Student: The target is an EthD domain-containing protein from Actinomycetota: MVRAIVLYEQEPDAARYEQHVELCRKVPGGTFRHGKIFGAPMGEPPYRHYAEWEWPDMDAFKAAARSEEFMATGKDAMEMGGKLSVMFADVA

The starting nanobody is: QLQLVESGGGLVQAGGSMRLSCAASRNSFIYDVGWHRQAPGKQRELVAKIALPWVFYADSVKGRFTISRDNTKNTVYLQMNSLKVEDTAVYYCAAKVPGSRQLYWGQGTQVTVSS

Backbone model:
């Protein structure tokens, strides 16, 4: 199972983010999920918002990563602004 | 092991165009691939990259250079237009793949822009 993980250092603007989510849901072959990080057991959480795509395998991820839909999410994230981190994980 | 092979470099007049190619030796998925350059006596600098899902260009090349990829050939291109003498450098392809955290480098290709 492959995940693309997105962590936001600040909550994105709600109205603008809804537009971004529409693009993220168009990425083929996977499931997009997002939500507010509501806390941490110690200290302040270093991130405020969480997003992910989940694909069943590496081939599904490769197909999605080559898509115009995935590239469009990157372009929109740059236009939206803010500090975010993107990571890819191979999940057992 | 991933191997990257650059081609397409050479001598070109200022104002001209040139296309560099970077071919990967395996059918590995490349999620971060780009072109760097090093001019004589200077530090190696990023020129352009595809860092999925983003595309990035150095300010000095915006509007003149275009990075693209051909997924059917596992090849990345750098189209260089409106070339300037200042673009003279050795151009290197570099990539990241799943299963390794290290950046893989090609051997480099010389680009010489004459006035």
């Amino acid at each position: 199972m492959v995940r693309a993980i997105v962590l936001y250092e600040q909550e994105p603007d709600a109205a603008r983010y809804e537009q971004h989510v529409e693009l993220c849901r168009k990425v083929p072959g996977g499931t997009f999920r997002h939500g507010k990080i509501f806390g941490a057991p110690m200290g302040e959480p270093p991130y405020r918002h969480y997003a992910e795509w989940e694909w069943p395998d590496m081939d599904a991820f490769k197909a999605a990563a080559r898509s115009e839909e995935f590239m469009a999410t990157g372009k929109d994230a740059m236009e939206m602004g803010g500090k975010l981190s993107v990571m890819f994980a191979d999940v057992a | 092991q991933l191997q990257l092979v650059e081609s397409g470099g050479g001598l070109v007049q200022a104002g001209g165009s040139m296309r560099l190619s970077c071919a990967a030796s395996r059918n590995s998925f490349i999620y971060d691939v780009g072109w760097h350059r090093q001019a004589p006596g200077k530090q190696r600098e990023l020129v352009a990259k595809i860092a999925l899902p983003w595309v990035f260009y150095a300010d000095s090349v915006k509007g003149r250079f275009t990075i693209s990829r051909d997924n059917t050939k596992n090849t990345v291109y750098l189209q260089m237009n409106s070339l300037k003498v200042e673009d003279t450098a050795v151009y290197y392809c570099a990539a990241k793949v799943p299963g390794s955290r290290q950046l893989y480098w090609g051997q480099g290709t010389q680009v010489t822009v004459s006035s």

Where do they meet?

Tutor: On a mostly hydrophobic patch of target helices and strands. Numbering each chain sequentially, the binder's CDR1 puts Phe29 against target Phe61, Lys62 and Ala65, and Tyr31 against target Phe88. In CDR2, Leu52 and Pro53 cover target Met71, with Pro53 also reaching Phe70 and Gly74, while Trp54 lies on target Gly74, Met78, Leu84 and Val86. Framework Asn71 touches target Arg66. All structures and binding changes here are computed, with no confirmation by measurement.

Student: How does the first round go, with binder proline 53 to asparagine and tryptophan 54 to phenylalanine?

Tutor: Predicted binding is weaker. The mutations remove a rigid ring and Trp54's hydrogen bond to the target Gly74 backbone, but without a reliable pose, neither can be singled out.

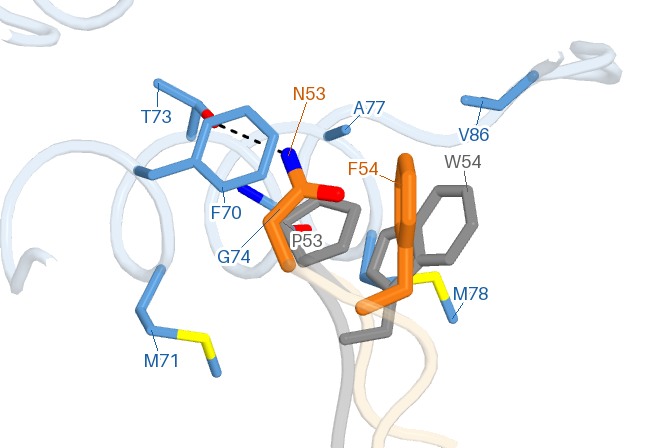
Proline 53 to asparagine and tryptophan 54 to phenylalanine (old gray, new orange), near target Phe70, Gly74 and Met78 (blue). The close-ups each come from a single predicted structure, whose polar contacts are dashed; the discussion ignores those that don't recur across predictions.

Student: What about isoleucine 30 to phenylalanine and, in CDR3, serine 100 to glutamate?

Tutor: The pair underperforms in silico. Neither original residue steadily touches the target, and the variant's placement is uncertain, so contacts offer no explanation.

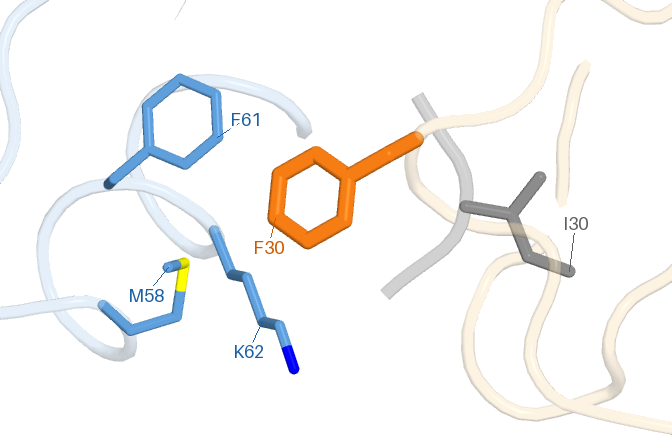
Isoleucine 30 to phenylalanine, near target Met58, Phe61 and Lys62.

Student: And phenylalanine 29 to isoleucine with leucine 52 to isoleucine?

Tutor: Predicted affinity is far higher, making this the incumbent, the design to build on. Where Leu52 meets only target Met71, Ile52 also reaches Phe61, Ala65, Phe70 and Phe88. Ile29 merely grazes target Arg66, but binder Ile30 picks up target Phe61 and Lys62. Binder Pro53 loses target Phe70, and Asn71 loses Arg66. The loops probably fit the hydrophobic patch better, though the mutations share the credit.

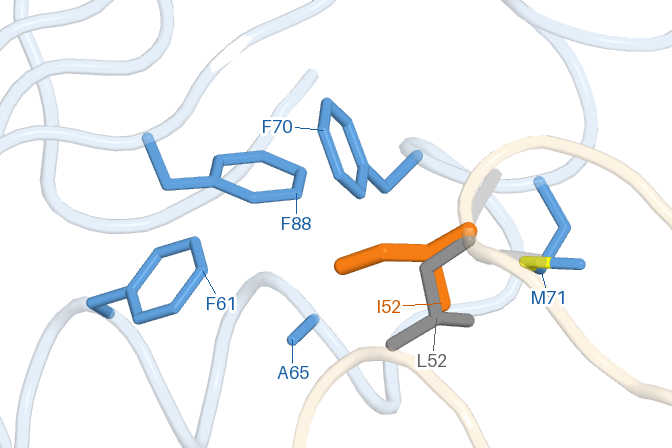
Leucine 52 to isoleucine, among target Phe61, Ala65, Phe70, Met71 and Phe88.

Student: What comes of isoleucine 29 to phenylalanine with tyrosine 31 to tryptophan?

Tutor: A poorer predicted binder. Trp31 meets target Phe88 just as tyrosine does. Phe29 regains its starting contacts while Ile30 loses target Phe61 and Lys62, suggesting these binder neighbours compete for one surface.

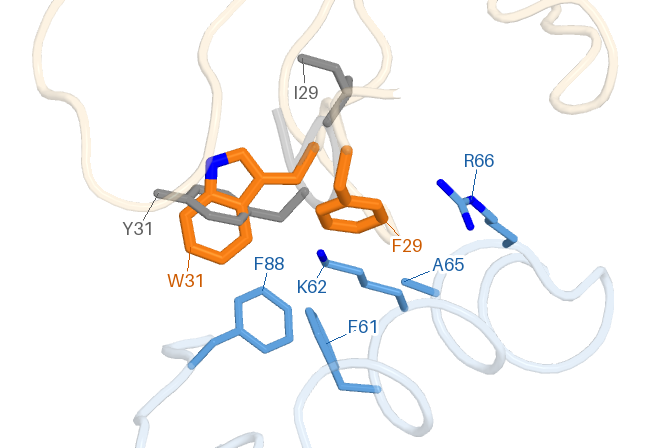
Isoleucine 29 to phenylalanine and tyrosine 31 to tryptophan, near target Phe61, Lys62 and Phe88.

Student: Suppose isoleucine 29 to phenylalanine accompanies proline 53 to tyrosine?

Tutor: Predicted binding is much weaker, and no dependable pose emerges. Binder Pro53 sits against target Gly74, where a large ring may not fit, although Phe29 could also contribute.

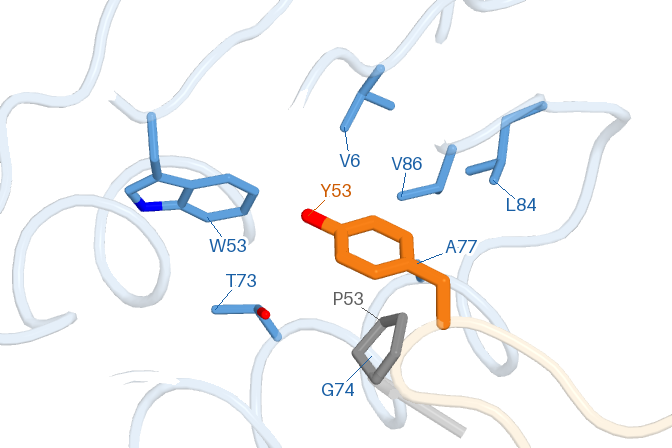
Proline 53 to tyrosine, near target Thr73, Gly74 and Ala77.

Student: How about isoleucine 30 to glutamate and tryptophan 54 to serine?

Tutor: They underperform badly in silico. In the incumbent, Ile30 rests on target Met58, Phe61 and Lys62, and Trp54 covers the area around target Met78. The new contacts are uncertain, but polar replacements presumably suit these greasy surfaces poorly.

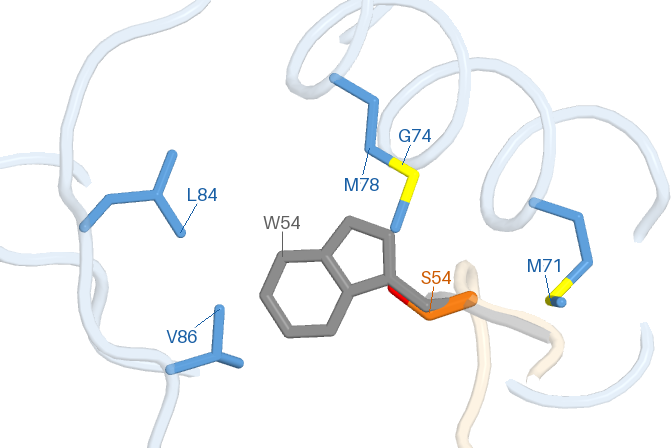
Tryptophan 54 to serine, laid onto the incumbent's pose near target Met78, Leu84 and Val86.

Student: Tyrosine 31 to proline with tryptophan 54 to tyrosine?

Tutor: Predicted affinity is far lower, with no trustworthy placement. The binder gives up its aromatic partner for target Phe88 and alters the ring against Met78; proline might also distort CDR1.

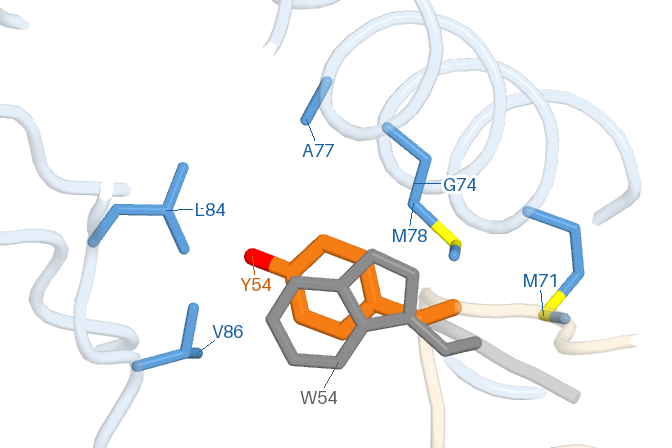
Tryptophan 54 to tyrosine, near target Gly74, Met78 and Val86.

Student: What do tyrosine 31 to histidine and isoleucine 50 to phenylalanine do?

Tutor: They are predicted to diminish binding sharply. Histidine offers target Phe88 a smaller, more polar ring, and phenylalanine adds bulk where CDR2's Ile50 only brushes target Met71. Either could matter, as the pose is unresolved.

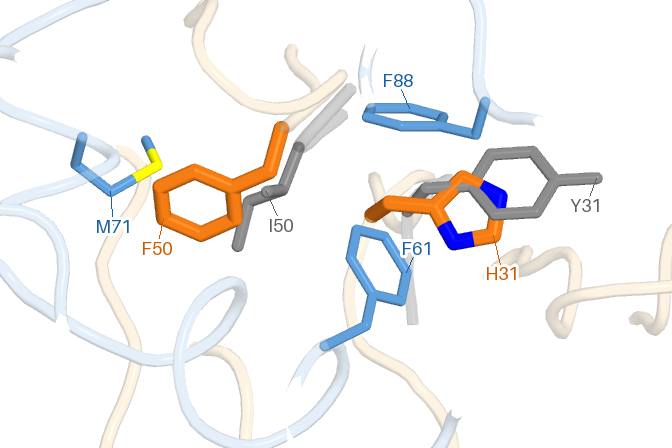
Tyrosine 31 to histidine and isoleucine 50 to phenylalanine, near target Phe61, Met71 and Phe88.

Student: And asparagine 27 to isoleucine with tyrosine 31 to alanine?

Tutor: That is a far poorer predicted binder, with no clear pose. Isoleucine cannot reproduce the hydrogen bond from CDR1's Asn27 to target Arg66, and alanine is probably too short to cover target Phe88.

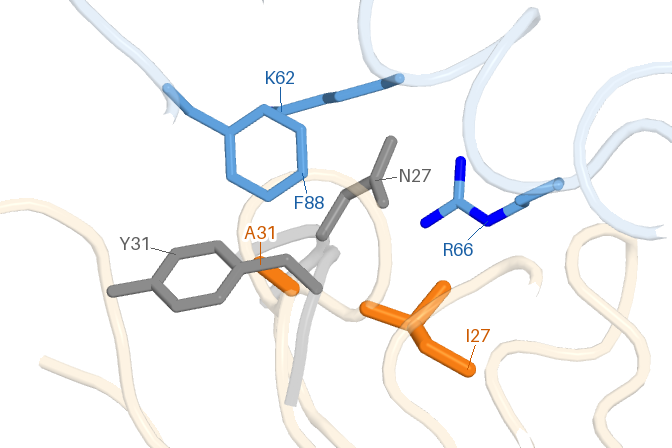
Asparagine 27 to isoleucine and tyrosine 31 to alanine, laid onto the incumbent's pose near target Lys62, Arg66 and Phe88.

Student: What happens with isoleucine 29 to valine and isoleucine 52 to asparagine?

Tutor: Modelled binding is much weaker. Binder Ile29 has little contact to lose, whereas Ile52 nestles among three target phenylalanines. An amide plausibly suits that setting poorly, though the mutations come together and the new geometry is unknown.

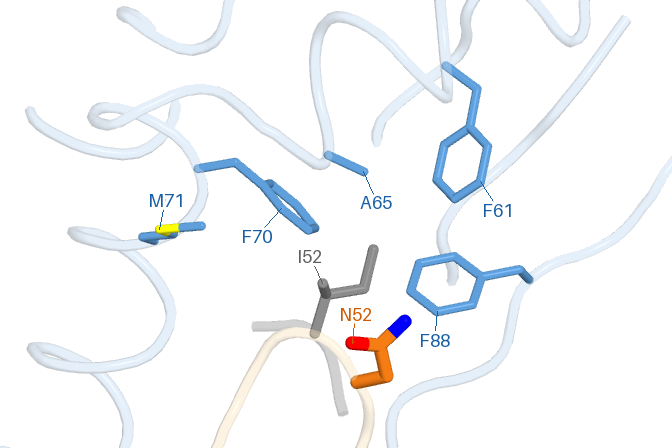
Isoleucine 52 to asparagine, among target Phe61, Phe70 and Phe88.

Student: How about asparagine 27 to aspartate and tryptophan 54 to phenylalanine?

Tutor: This variant outperforms the incumbent in silico and replaces it. Asp27 trades hydrogen bonds with target Lys62 and Arg66 for a salt bridge to Arg66. Phe54 loses the hydrogen bond to target Gly74 but still lies against Gly74, Met78, Leu84 and Val86. Binder Pro53 regains target Phe70, while Ile30 loses Phe61. Charge pairing with preserved packing may explain the joint gain.

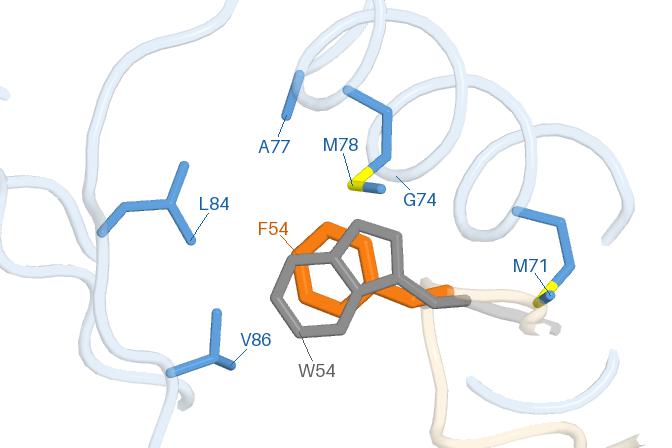
Tryptophan 54 to phenylalanine, near target Gly74, Met78, Leu84 and Val86.

Student: Isoleucine 29 to leucine with phenylalanine 54 to tyrosine?

Tutor: Predicted affinity is lower. Leu29 reaches target Phe61 and Lys62 where Ile29 has no steady partner, and Tyr54 keeps phenylalanine's contacts. The contacts don't explain the drop, though an unpaired hydroxyl might be costly.

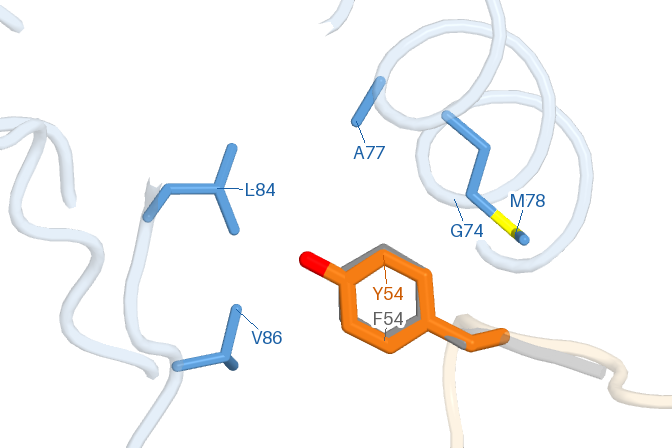
Phenylalanine 54 to tyrosine, near target Met78, Leu84 and Val86.

Student: What about isoleucine 52 to methionine and phenylalanine 54 to leucine?

Tutor: Together they are predicted to diminish binding. Met52 gains target Phe61 but loses Met71, and Leu54 falls short of target Leu84. Both remain hydrophobic, so shape seems to matter too.

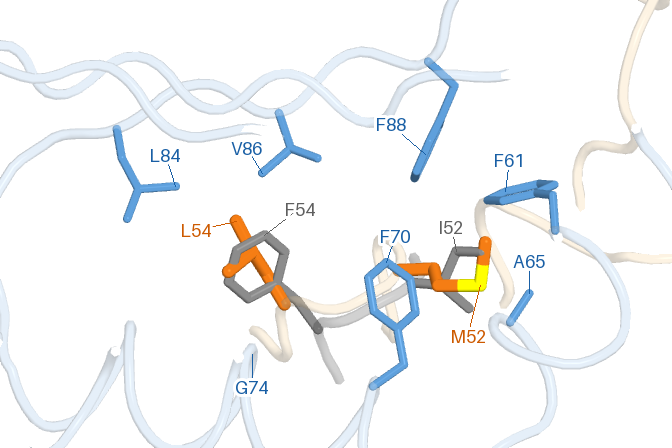
Isoleucine 52 to methionine and phenylalanine 54 to leucine, near target Phe61, Phe70 and Leu84.

Student: And proline 53 to glycine with phenylalanine 54 to tryptophan?

Tutor: Predicted binding is far weaker, and the binder cannot be placed reliably. Glycine removes the ring touching target Phe70 and Gly74 and may loosen CDR2. Tryptophan fits earlier incumbents, but its share here is unknown.

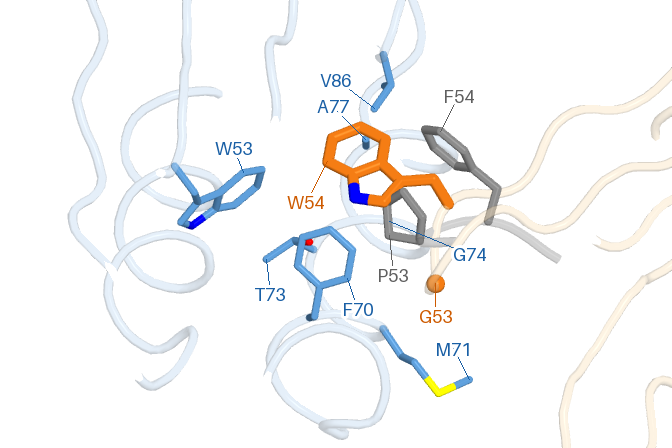
Proline 53 to glycine and phenylalanine 54 to tryptophan, near target Phe70, Gly74 and Val86.

Student: How does a round with serine 28 to aspartate and proline 53 to histidine go?

Tutor: It yields a much poorer predicted binder. Ser28 in CDR1 has no lasting contact, while histidine might crowd target Phe70 and Gly74 where proline fits. Without a credible pose, that remains inference.

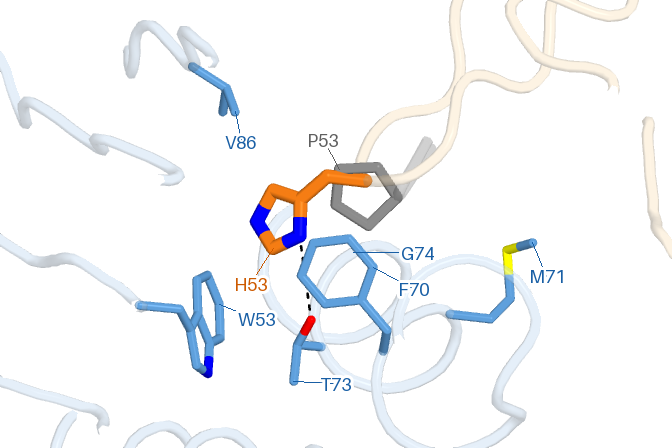
Proline 53 to histidine, near target Phe70, Met71 and Gly74.

Student: Aspartate 27 to tryptophan with proline 53 to tyrosine?

Tutor: Computed affinity is far lower. The pose is uncertain, but the binder loses the charge that pairs with target Arg66 and again puts bulk in proline's place.

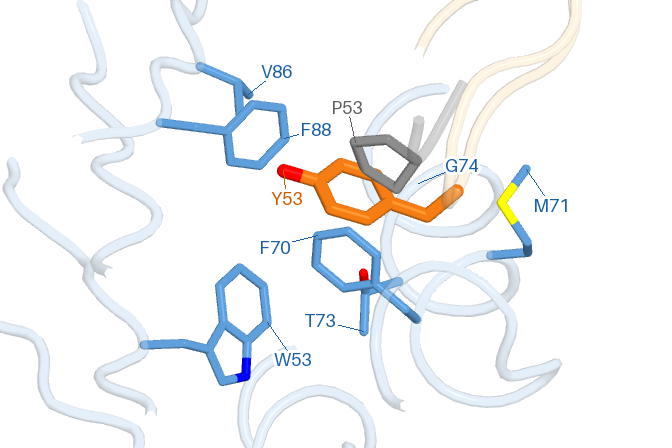
Proline 53 to tyrosine, laid onto the incumbent's pose near target Phe70, Met71 and Gly74.

Student: And aspartate 27 to tryptophan with valine 55 to glutamine?

Tutor: That underperforms in silico. Trp27 leans on target Arg66 without a salt bridge, and CDR2's Gln55 touches target Met71 more fully than valine does. Binder Ile50 also gains Met71, but Phe54 loses target Leu84. The added packing apparently cannot offset the losses.

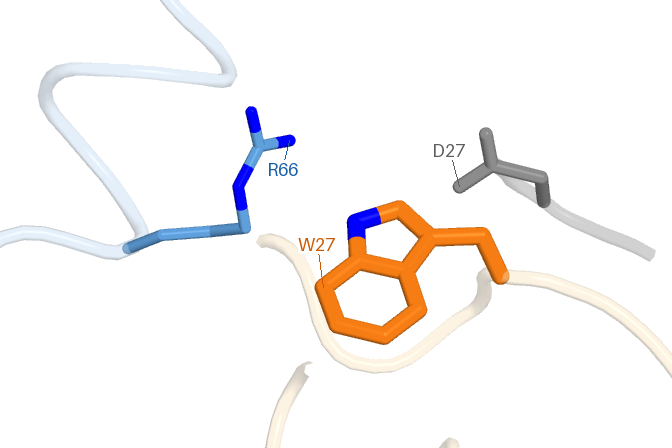
Aspartate 27 to tryptophan, beside target Arg66.

Student: Which design ranks best overall?

Tutor: The incumbent from round eleven: QLQLVESGGGLVQAGGSMRLSCAASRDSIIYDVGWHRQAPGKQRELVAKIAIPFVFYADSVKGRFTISRDNTKNTVYLQMNSLKVEDTAVYYCAAKVPGSRQLYWGQGTQVTVSS

It carries asparagine 27 to aspartate, phenylalanine 29 to isoleucine, leucine 52 to isoleucine and tryptophan 54 to phenylalanine. Predicted binding is far stronger than at the start, with moderate confidence in the interface.

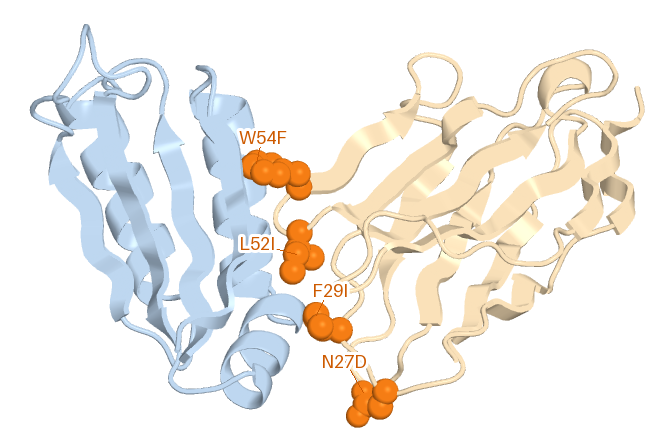
The final complex, target pale blue and binder pale orange, with side chains that differ from the start as orange spheres.

Student: So what does this target want?

Tutor: The predictions favor a hydrophobic CDR2 core: branched Ile52 among the target's phenylalanines, compact Pro53 against target Phe70 and Gly74, and aromatic Phe54 over target Met78, Leu84 and Val86. Around it, binder Asp27 pairs with target Arg66, Tyr31 covers Phe88, Phe56 rests on Met78, and framework Arg69 hydrogen-bonds to the Ala65 backbone. They disfavor replacing binder Pro53 or Tyr31, polar side chains at 52 or 54, phenylalanine or leucine at 29, and hydrophobic residues at 27. Because every round pairs two mutations, each single-position preference is an inference.